User: Here are a target, a MerR family transcriptional regulator from Aurantimonas (possibly just one domain), and a nanobody designed against it.

Target: MNLAIGDLSRRTGVKIPTIRYYEEIGLLPAPPRSAGNRRLYGEAHLRRLGFVRHARELGFDIEAIRELLDLAGHPTRPCAKADEIATAHLADIDRKRSEEHTS

Starting nanobody: QVQLQESGGGLVQAGGSLRLSCAASGSISGIAFMGWYRQAPGKEREFVAGIFWGGTLNYADSVKGRFTISRDNDTVYLQMNSLKPEDTAVYYCAAARVTSERGVGMTIYWGQGTQVTVSS

Modelled complex:
């Protein structure tokens, strides 16, 4: 899938200046260029811009959106997994005492 | 499917406190964020406070120093102190599930809302 910026704008409902701003600040990765030096956007750009648009509609600021993207890009679901492991250890009174004495 | 159950709303005098809670249940794996939004009559819904599963906390400027968000397992709490009449609104819990399996995606789940009324 290769979209010009106008097609990306129409499909996502995000205005072209806003798309360019998101590229500038790193929320949207720089697209490859055509032989005529036009930006070519793929399906990954379409999905990411849709994600950013949806988050903005819900009131997330730019830094909150970066956090969501970081969590999506890492296997950091993770508070559930980390909580599961940590709950087993943190509920252990001996472990808490050990932390106090060994650090 | 994620279900969000809010509680703790009510009527309180200005300067008072309330504690809201939101329990998440169902298919809760992949939730990366839970938070609170509010909507007063005739106004747009606005962000209040949120907690990311990485531990980051965010607050709207209007509530910083007065509200505290916290999490215990799948339940998120909003401690609201020094309440003002301007805080009167329906408060909604929200949860964001994020995925990256087929490109980045997000699904938002909303609670039913709980009324907070602050009388002067």
């Amino acid at each position: 899938m290769n979209l010009a910026i106008g097609d990306l704008s129409r499909r996502t409902g995000v205005k072209i200046p806003t798309i360019r701003y998101y590229e500038e600040i790193g929320l949207l990765p720089a697209p490859p260029r055509s032989a005529g030096n036009r930006r070519l956007y793929g399906e990954a750009h379409l999905r990411r811009l849709g994600f950013v648009r949806h988050a903005r509609e819900l009131g997330f600021d730019i830094e909150a959106i970066r956090e969501l993207l970081d969590l999506a890009g890492h296997p950091t679901r993770p508070c559930a997994k980390a909580d599961e492991i940590a709950t087993a250890h943190l509920a252990d009174i001996d472990r808490k005492r050990s932390e106090e004495h060994t650090s | 499917q994620v279900q969000l159950q809010e509680s703790g709303g009510g009527l309180v005098q200005a300067g008072g406190s309330l504690r809201l809670s939101c329990a998440a249940s169902g298919s809760i794996s992949g939730i990366a964020f839970m938070g609170w939004y509010r909507q007063a009559p005739g106004k747009e819904r606005e962000f209040v406070a949120g907690i990311f599963w990485g531990g980051t906390l965010n607050y709207a400027d209007s509530v910083k120093g007065r509200f505290t968000i916290s999490r215990d397992n799948d339940t998120v709490y909003l401690q609201m102190n020094s309440l003002k009449p301007e805080d009167t609104a329906v408060y909604y819990c929200a949860a964001a599930r994020v995925t990256s399996e087929r490109g980045v995606g997000m699904t938002i789940y909303w609670g039913q809302g709980t009324q907070v009324t602050v009388s002067s």

Where do they meet?

Reply: The site is mostly helical, running from the target's Arg47 to Gly73, with Phe60 in a loop. Hydrophobic residues such as Phe51, Leu58, Leu68 and Leu71 lie alongside the charged Arg47, Arg48 and Glu67. The nanobody uses all three CDR loops and some framework. Numbering is sequential along each chain, not an antibody scheme. Every structure, gain, loss and tie here is computed rather than measured.

User: Each mutant is compared with the parent sequence, the best nanobody so far. What about valine 104 to glutamine with isoleucine 108 to threonine, both in CDR3?

Reply: The predicted effect is neutral, so the parent stays. Gln104 keeps the target's Arg48 and Phe51 but trades Leu69 for His74, while Thr108 still rests on its Leu58. The nanobody's Ser100 loses a backbone hydrogen bond to the target's Ala72.

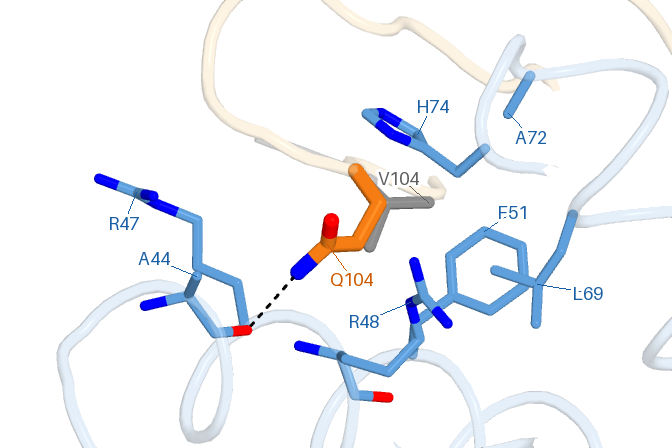
Valine 104 to glutamine near the target's Arg48, Phe51, Leu69 and His74, with the old side chain gray, the new one orange and target residues blue. In every panel, a dashed line is a polar contact in that particular model; the text goes by what most predictions agree on, which may be fewer bonds.

User: And alanine 96 to isoleucine, in CDR3?

Reply: This is predicted to improve binding greatly, and it becomes the parent. Alanine only grazes the target's Leu68, whereas isoleucine packs against its Phe60, probably filling hydrophobic space that a methyl group leaves empty. The pose shifts, and the nanobody's Thr56 gains packing on the target's Glu67.

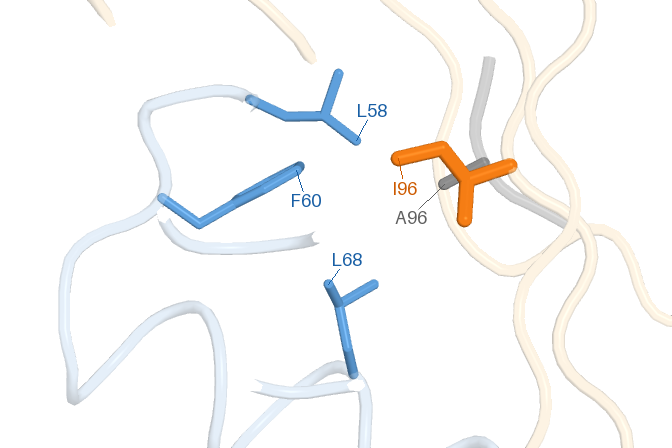
Alanine 96 to isoleucine beside the target's Leu58, Phe60 and Leu68.

User: What does glycine 105 to valine do?

Reply: It is expected to hurt, and is dropped. Either residue merely brushes the target's Phe51, and the nanobody's Thr56 loses its packing on Glu67. A branched side chain may constrain CDR3, but the contacts give no clear cause.

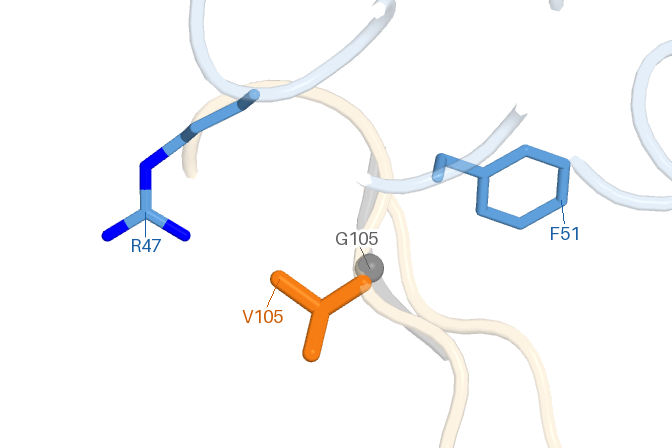
Glycine 105 to valine near the target's Arg47 and Phe51.

User: Suppose we combine phenylalanine 33 to tryptophan, glycine 54 to threonine, threonine 99 to serine and serine 100 to alanine?

Reply: That mutant scores above the parent, and all four mutations carry forward. In CDR2, Thr54 adds a hydrogen bond to the target's Glu67, and Trp53 now reaches its Pro78. In CDR1, Trp33 keeps the contact with the target's Phe60. Ser99 remains marginal, and Ala100 gives up the bond to the Ala72 backbone. The new hydrogen bond may contribute, but no mutation can be credited alone.

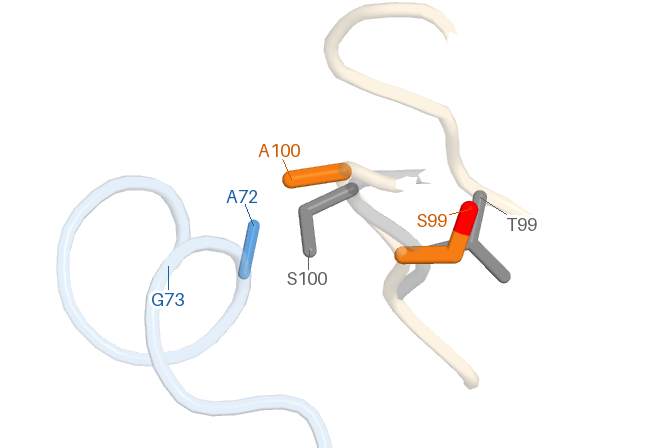
Serine 100 to alanine and threonine 99 to serine by the target's Ala72 and Gly73, with the old binder laid onto the new pose.

User: How about tryptophan 53 to valine with glycine 105 to serine?

Reply: The predicted effect is positive, making this the parent. Val53 holds the target's Leu71 and Pro78 while releasing Arg77 and Cys79, and Ser105 only skims its Phe51. With less contact made, the gain has no obvious explanation.

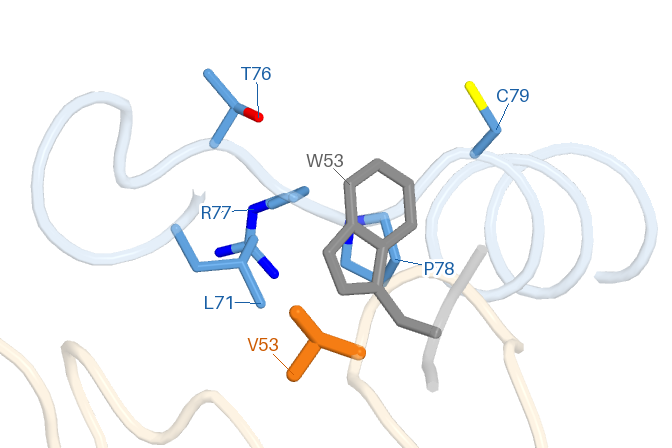
Tryptophan 53 to valine by the target's Leu71, Arg77, Pro78 and Cys79.

User: What about alanine 32 to tyrosine, threonine 56 to asparagine, valine 98 to phenylalanine and alanine 100 to glutamine?

Reply: Together they are expected to hurt badly, so none is kept. Tyr32 still meets the target's Leu71, Asn56 still bonds to Glu67, and Phe98 adds Leu68. However, Gln100 finds no stable partner, and the nanobody's Phe52 leaves the target's Phe60. The larger rings may push the surfaces out of register.

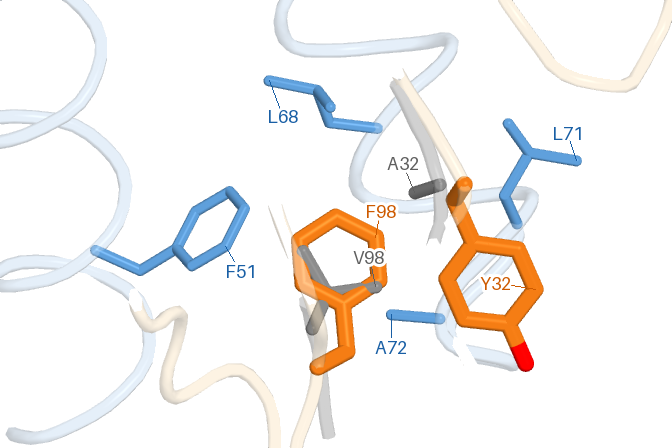
Valine 98 to phenylalanine and alanine 32 to tyrosine by the target's Phe51, Leu68, Leu71 and Ala72, with the old binder overlaid.

User: And tryptophan 33 to threonine, phenylalanine 52 to asparagine, asparagine 58 to aspartate and isoleucine 108 to asparagine?

Reply: This scores far below the parent and is discarded. The nanobody docks differently, with Thr33 and Asp58 near the target's Gly73 and His74, and Asn52 bonded to its Leu71 backbone. These positions lose their packing on the target's Phe60 and Leu58, suggesting that the original pose depends on hydrophobic side chains.

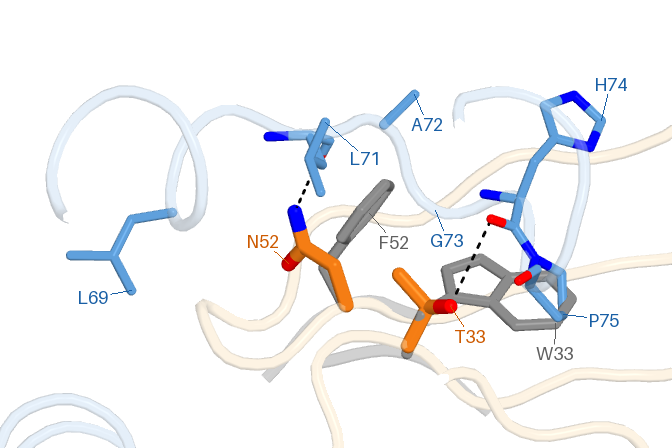
Phenylalanine 52 to asparagine and tryptophan 33 to threonine near the target's Leu71, Gly73, His74 and Pro75, with the old binder overlaid.

User: What happens with threonine 56 to phenylalanine, serine 99 to tyrosine, serine 105 to tyrosine and isoleucine 108 to phenylalanine?

Reply: The predicted effect is strongly negative, and the parent stands. Tyr105 bonds to the target's Arg47 and Phe108 adds His54, but Phe56 cannot hydrogen-bond to Glu67 and Tyr99 has no lasting contact. The nanobody's Phe52 and Val98 also come off the target's Leu71, and its Tyr37 stops packing on Leu58.

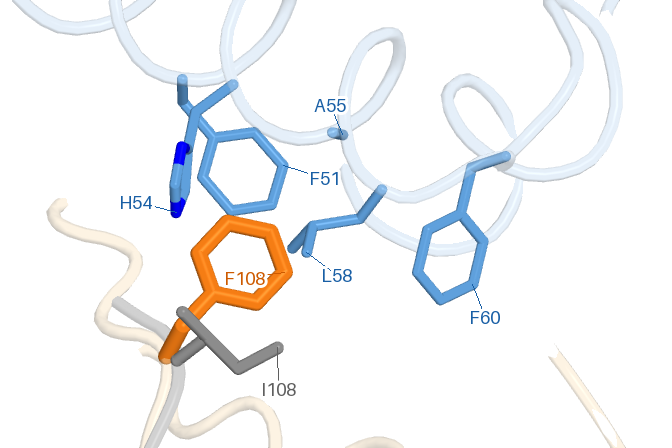
Isoleucine 108 to phenylalanine beside the target's His54 and Leu58.

User: How does alanine 32 to serine with isoleucine 108 to valine fare?

Reply: It scores level with the parent, which stays. Ser32 preserves the contact with the target's Leu71. The shorter Val108 only grazes its Leu58, apparently at little cost.

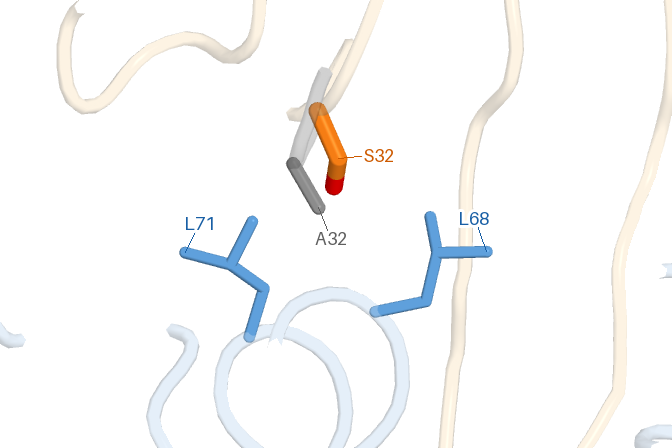
Alanine 32 to serine near the target's Leu68 and Leu71.

User: And tryptophan 33 to methionine?

Reply: Methionine is predicted to impair binding, so tryptophan remains. Both touch the target's Phe60, but a broad, rigid ring probably supports it better than a flexible chain does.

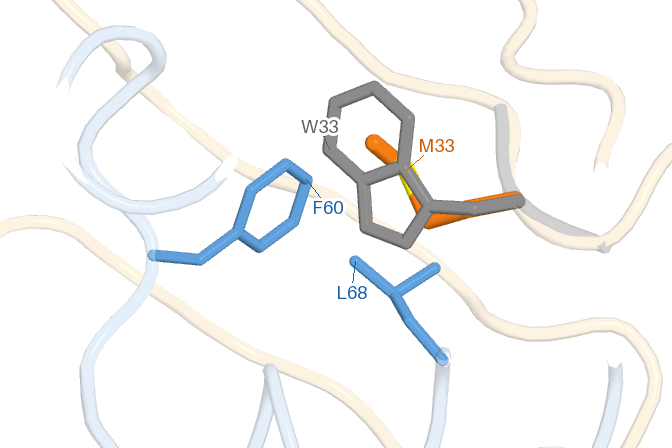
Tryptophan 33 to methionine by the target's Phe60 and Leu68.

User: What about alanine 32 to phenylalanine, serine 99 to isoleucine, alanine 100 to valine and valine 104 to isoleucine?

Reply: The set is expected to hurt severely and is rejected. Phe32 and Val100 pack on the target's Ala72, Ile104 swaps Leu69 for His74, and Ile99 makes no steady contact. Meanwhile the nanobody's Phe52 and Val98 lose the target's Leu71, so added bulk may displace more useful packing.

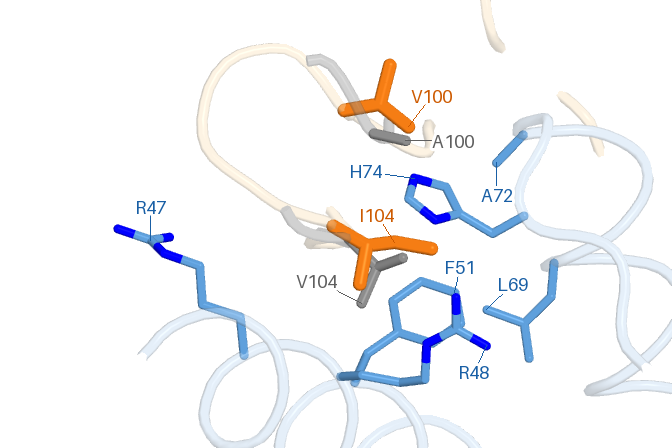
Valine 104 to isoleucine and alanine 100 to valine near the target's Phe51, Leu69, Ala72 and His74, with the old binder overlaid.

User: Take valine 53 to aspartate, threonine 54 to glutamate, glycine 103 to glutamate and valine 104 to tryptophan. What then?

Reply: A large negative effect is predicted, leaving the parent unchanged. Glu54 puts a negative charge beside the target's Glu67, where repulsion is likely, and neither it nor the nanobody's Thr56 now bonds there. Asp53 loses the target's Leu71 and Pro78. Glu103 reaches its Gly73 and Trp104 spreads more widely, evidently without compensating.

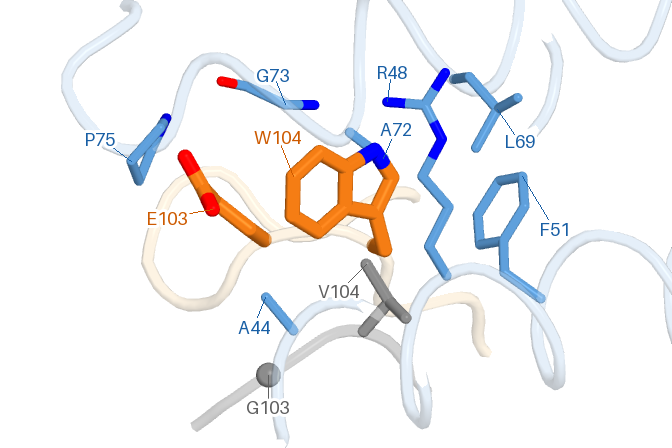
Valine 104 to tryptophan and glycine 103 to glutamate near the target's Arg48, Phe51, Leu69 and Gly73.

User: What does alanine 32 to serine do by itself?

Reply: It is expected to make little difference, and alanine stays. Serine is nearly as small and sits against the target's Leu71 too.

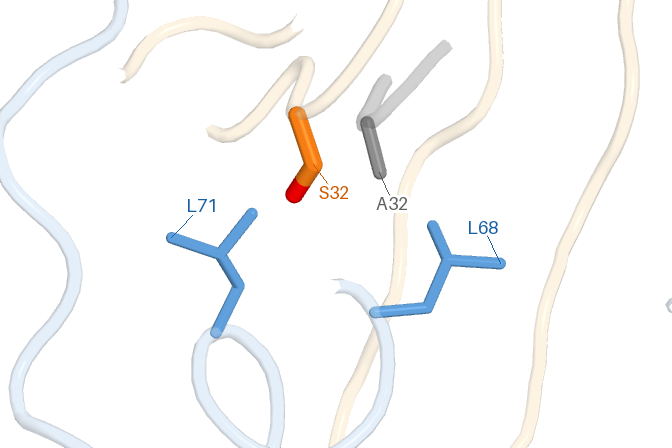
Alanine 32 to serine, as a single mutation, by the target's Leu68 and Leu71.

User: And alanine 32 to leucine?

Reply: Leucine scores below the parent and is not kept. It gains the target's Ala72, but the nanobody's Phe52 and Val98 lose Leu71, as in the mutant containing Phe32. Position 32 seems to need a small residue that leaves its neighbors room.

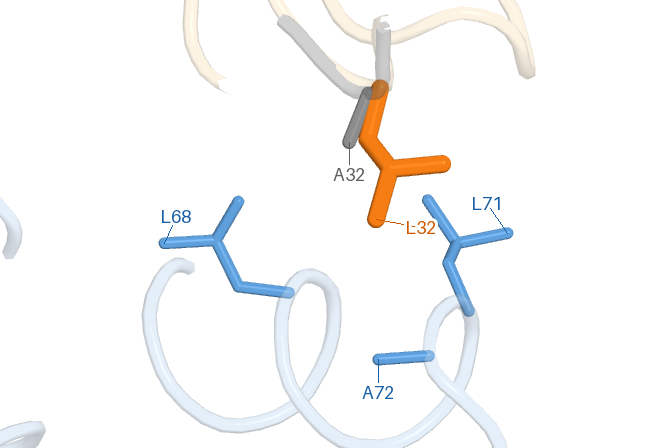
Alanine 32 to leucine by the target's Leu68, Leu71 and Ala72, with the old binder overlaid.

User: How about phenylalanine 52 to leucine with valine 104 to isoleucine?

Reply: The pair is predicted to impair binding and is dropped. Ile104 adds the target's Arg47 and Ala72, but Leu52 no longer reaches its Phe60 or Leu71. That shorter span is a plausible cause, though the mutations are not separated.

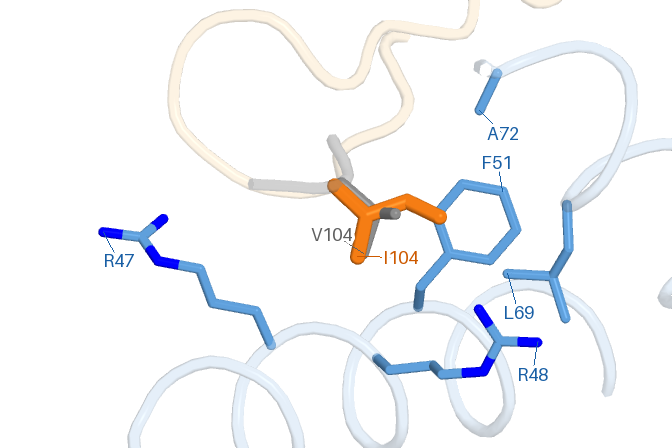
Valine 104 to isoleucine among the target's Arg47, Arg48, Phe51, Leu69 and Ala72, with the old binder overlaid.

User: And phenylalanine 52 to tryptophan with serine 105 to isoleucine?

Reply: This mutant scores far below the parent, so neither mutation stays. Trp52 keeps phenylalanine's partners, and Ile105 just brushes the target's Arg47. Yet the pose shifts, breaking hydrogen bonds from the nanobody's Thr54 and Thr56 to Glu67 and from its Arg102 backbone to Arg47. Either larger residue could be responsible.

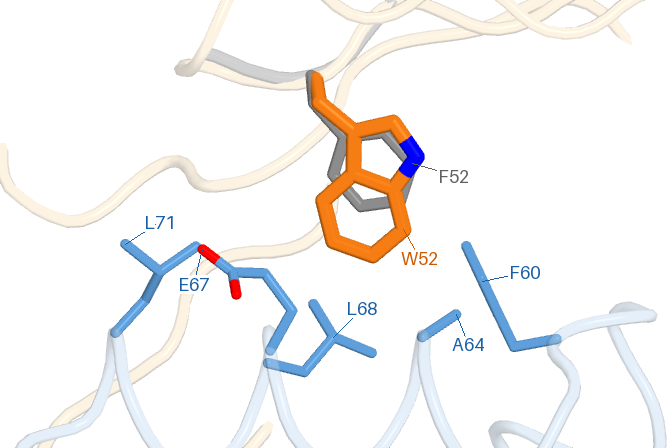
Phenylalanine 52 to tryptophan among the target's Phe60, Ala64, Glu67, Leu68 and Leu71.

User: Which design is best overall, and what does this target want?

Reply: The standing parent, with Trp33, Val53, Thr54, Ile96, Ser99, Ala100 and Ser105, scores far above the start and has a confidently predicted interface.

Final nanobody: QVQLQESGGGLVQAGGSLRLSCAASGSISGIAWMGWYRQAPGKEREFVAGIFVTGTLNYADSVKGRFTISRDNDTVYLQMNSLKPEDTAVYYCAAIRVSAERGVSMTIYWGQGTQVTVSS

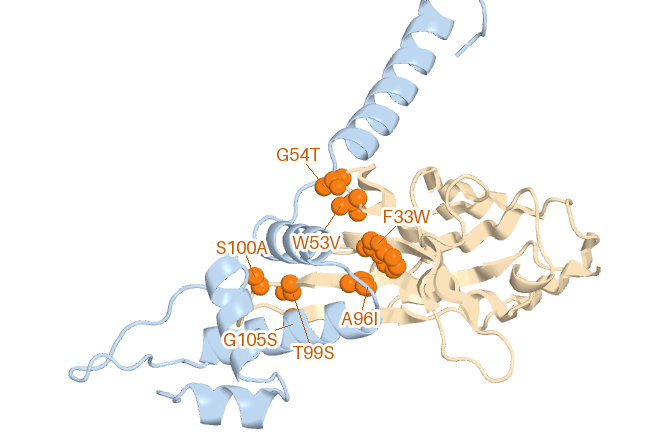
The whole final complex, with the target pale blue, the nanobody pale orange and side chains that differ from the start as orange spheres.

The predictions favor closely fitted hydrophobic packing. The target's Phe60 takes the nanobody's Ile96 and aromatic rings at 33 and 52, with Phe52 also spanning to Leu71. Compact Ala32, Val53 and Val98 surround that leucine. The nanobody's Val104 and Met106 cover the target's Phe51, while Tyr37 and the more tolerant position 108 meet its Leu58. The target's Glu67 suits small hydrogen-bond donors, the threonines at 54 and 56.

The predictions disfavor bulk at nanobody position 32, valine at 105 and methionine at 33. Combined mutants also argue, less directly, against acidic residues near the target's Glu67, replacing the nanobody's Phe52, and gaining peripheral contacts at the expense of packing on the target's Phe60 and Leu71.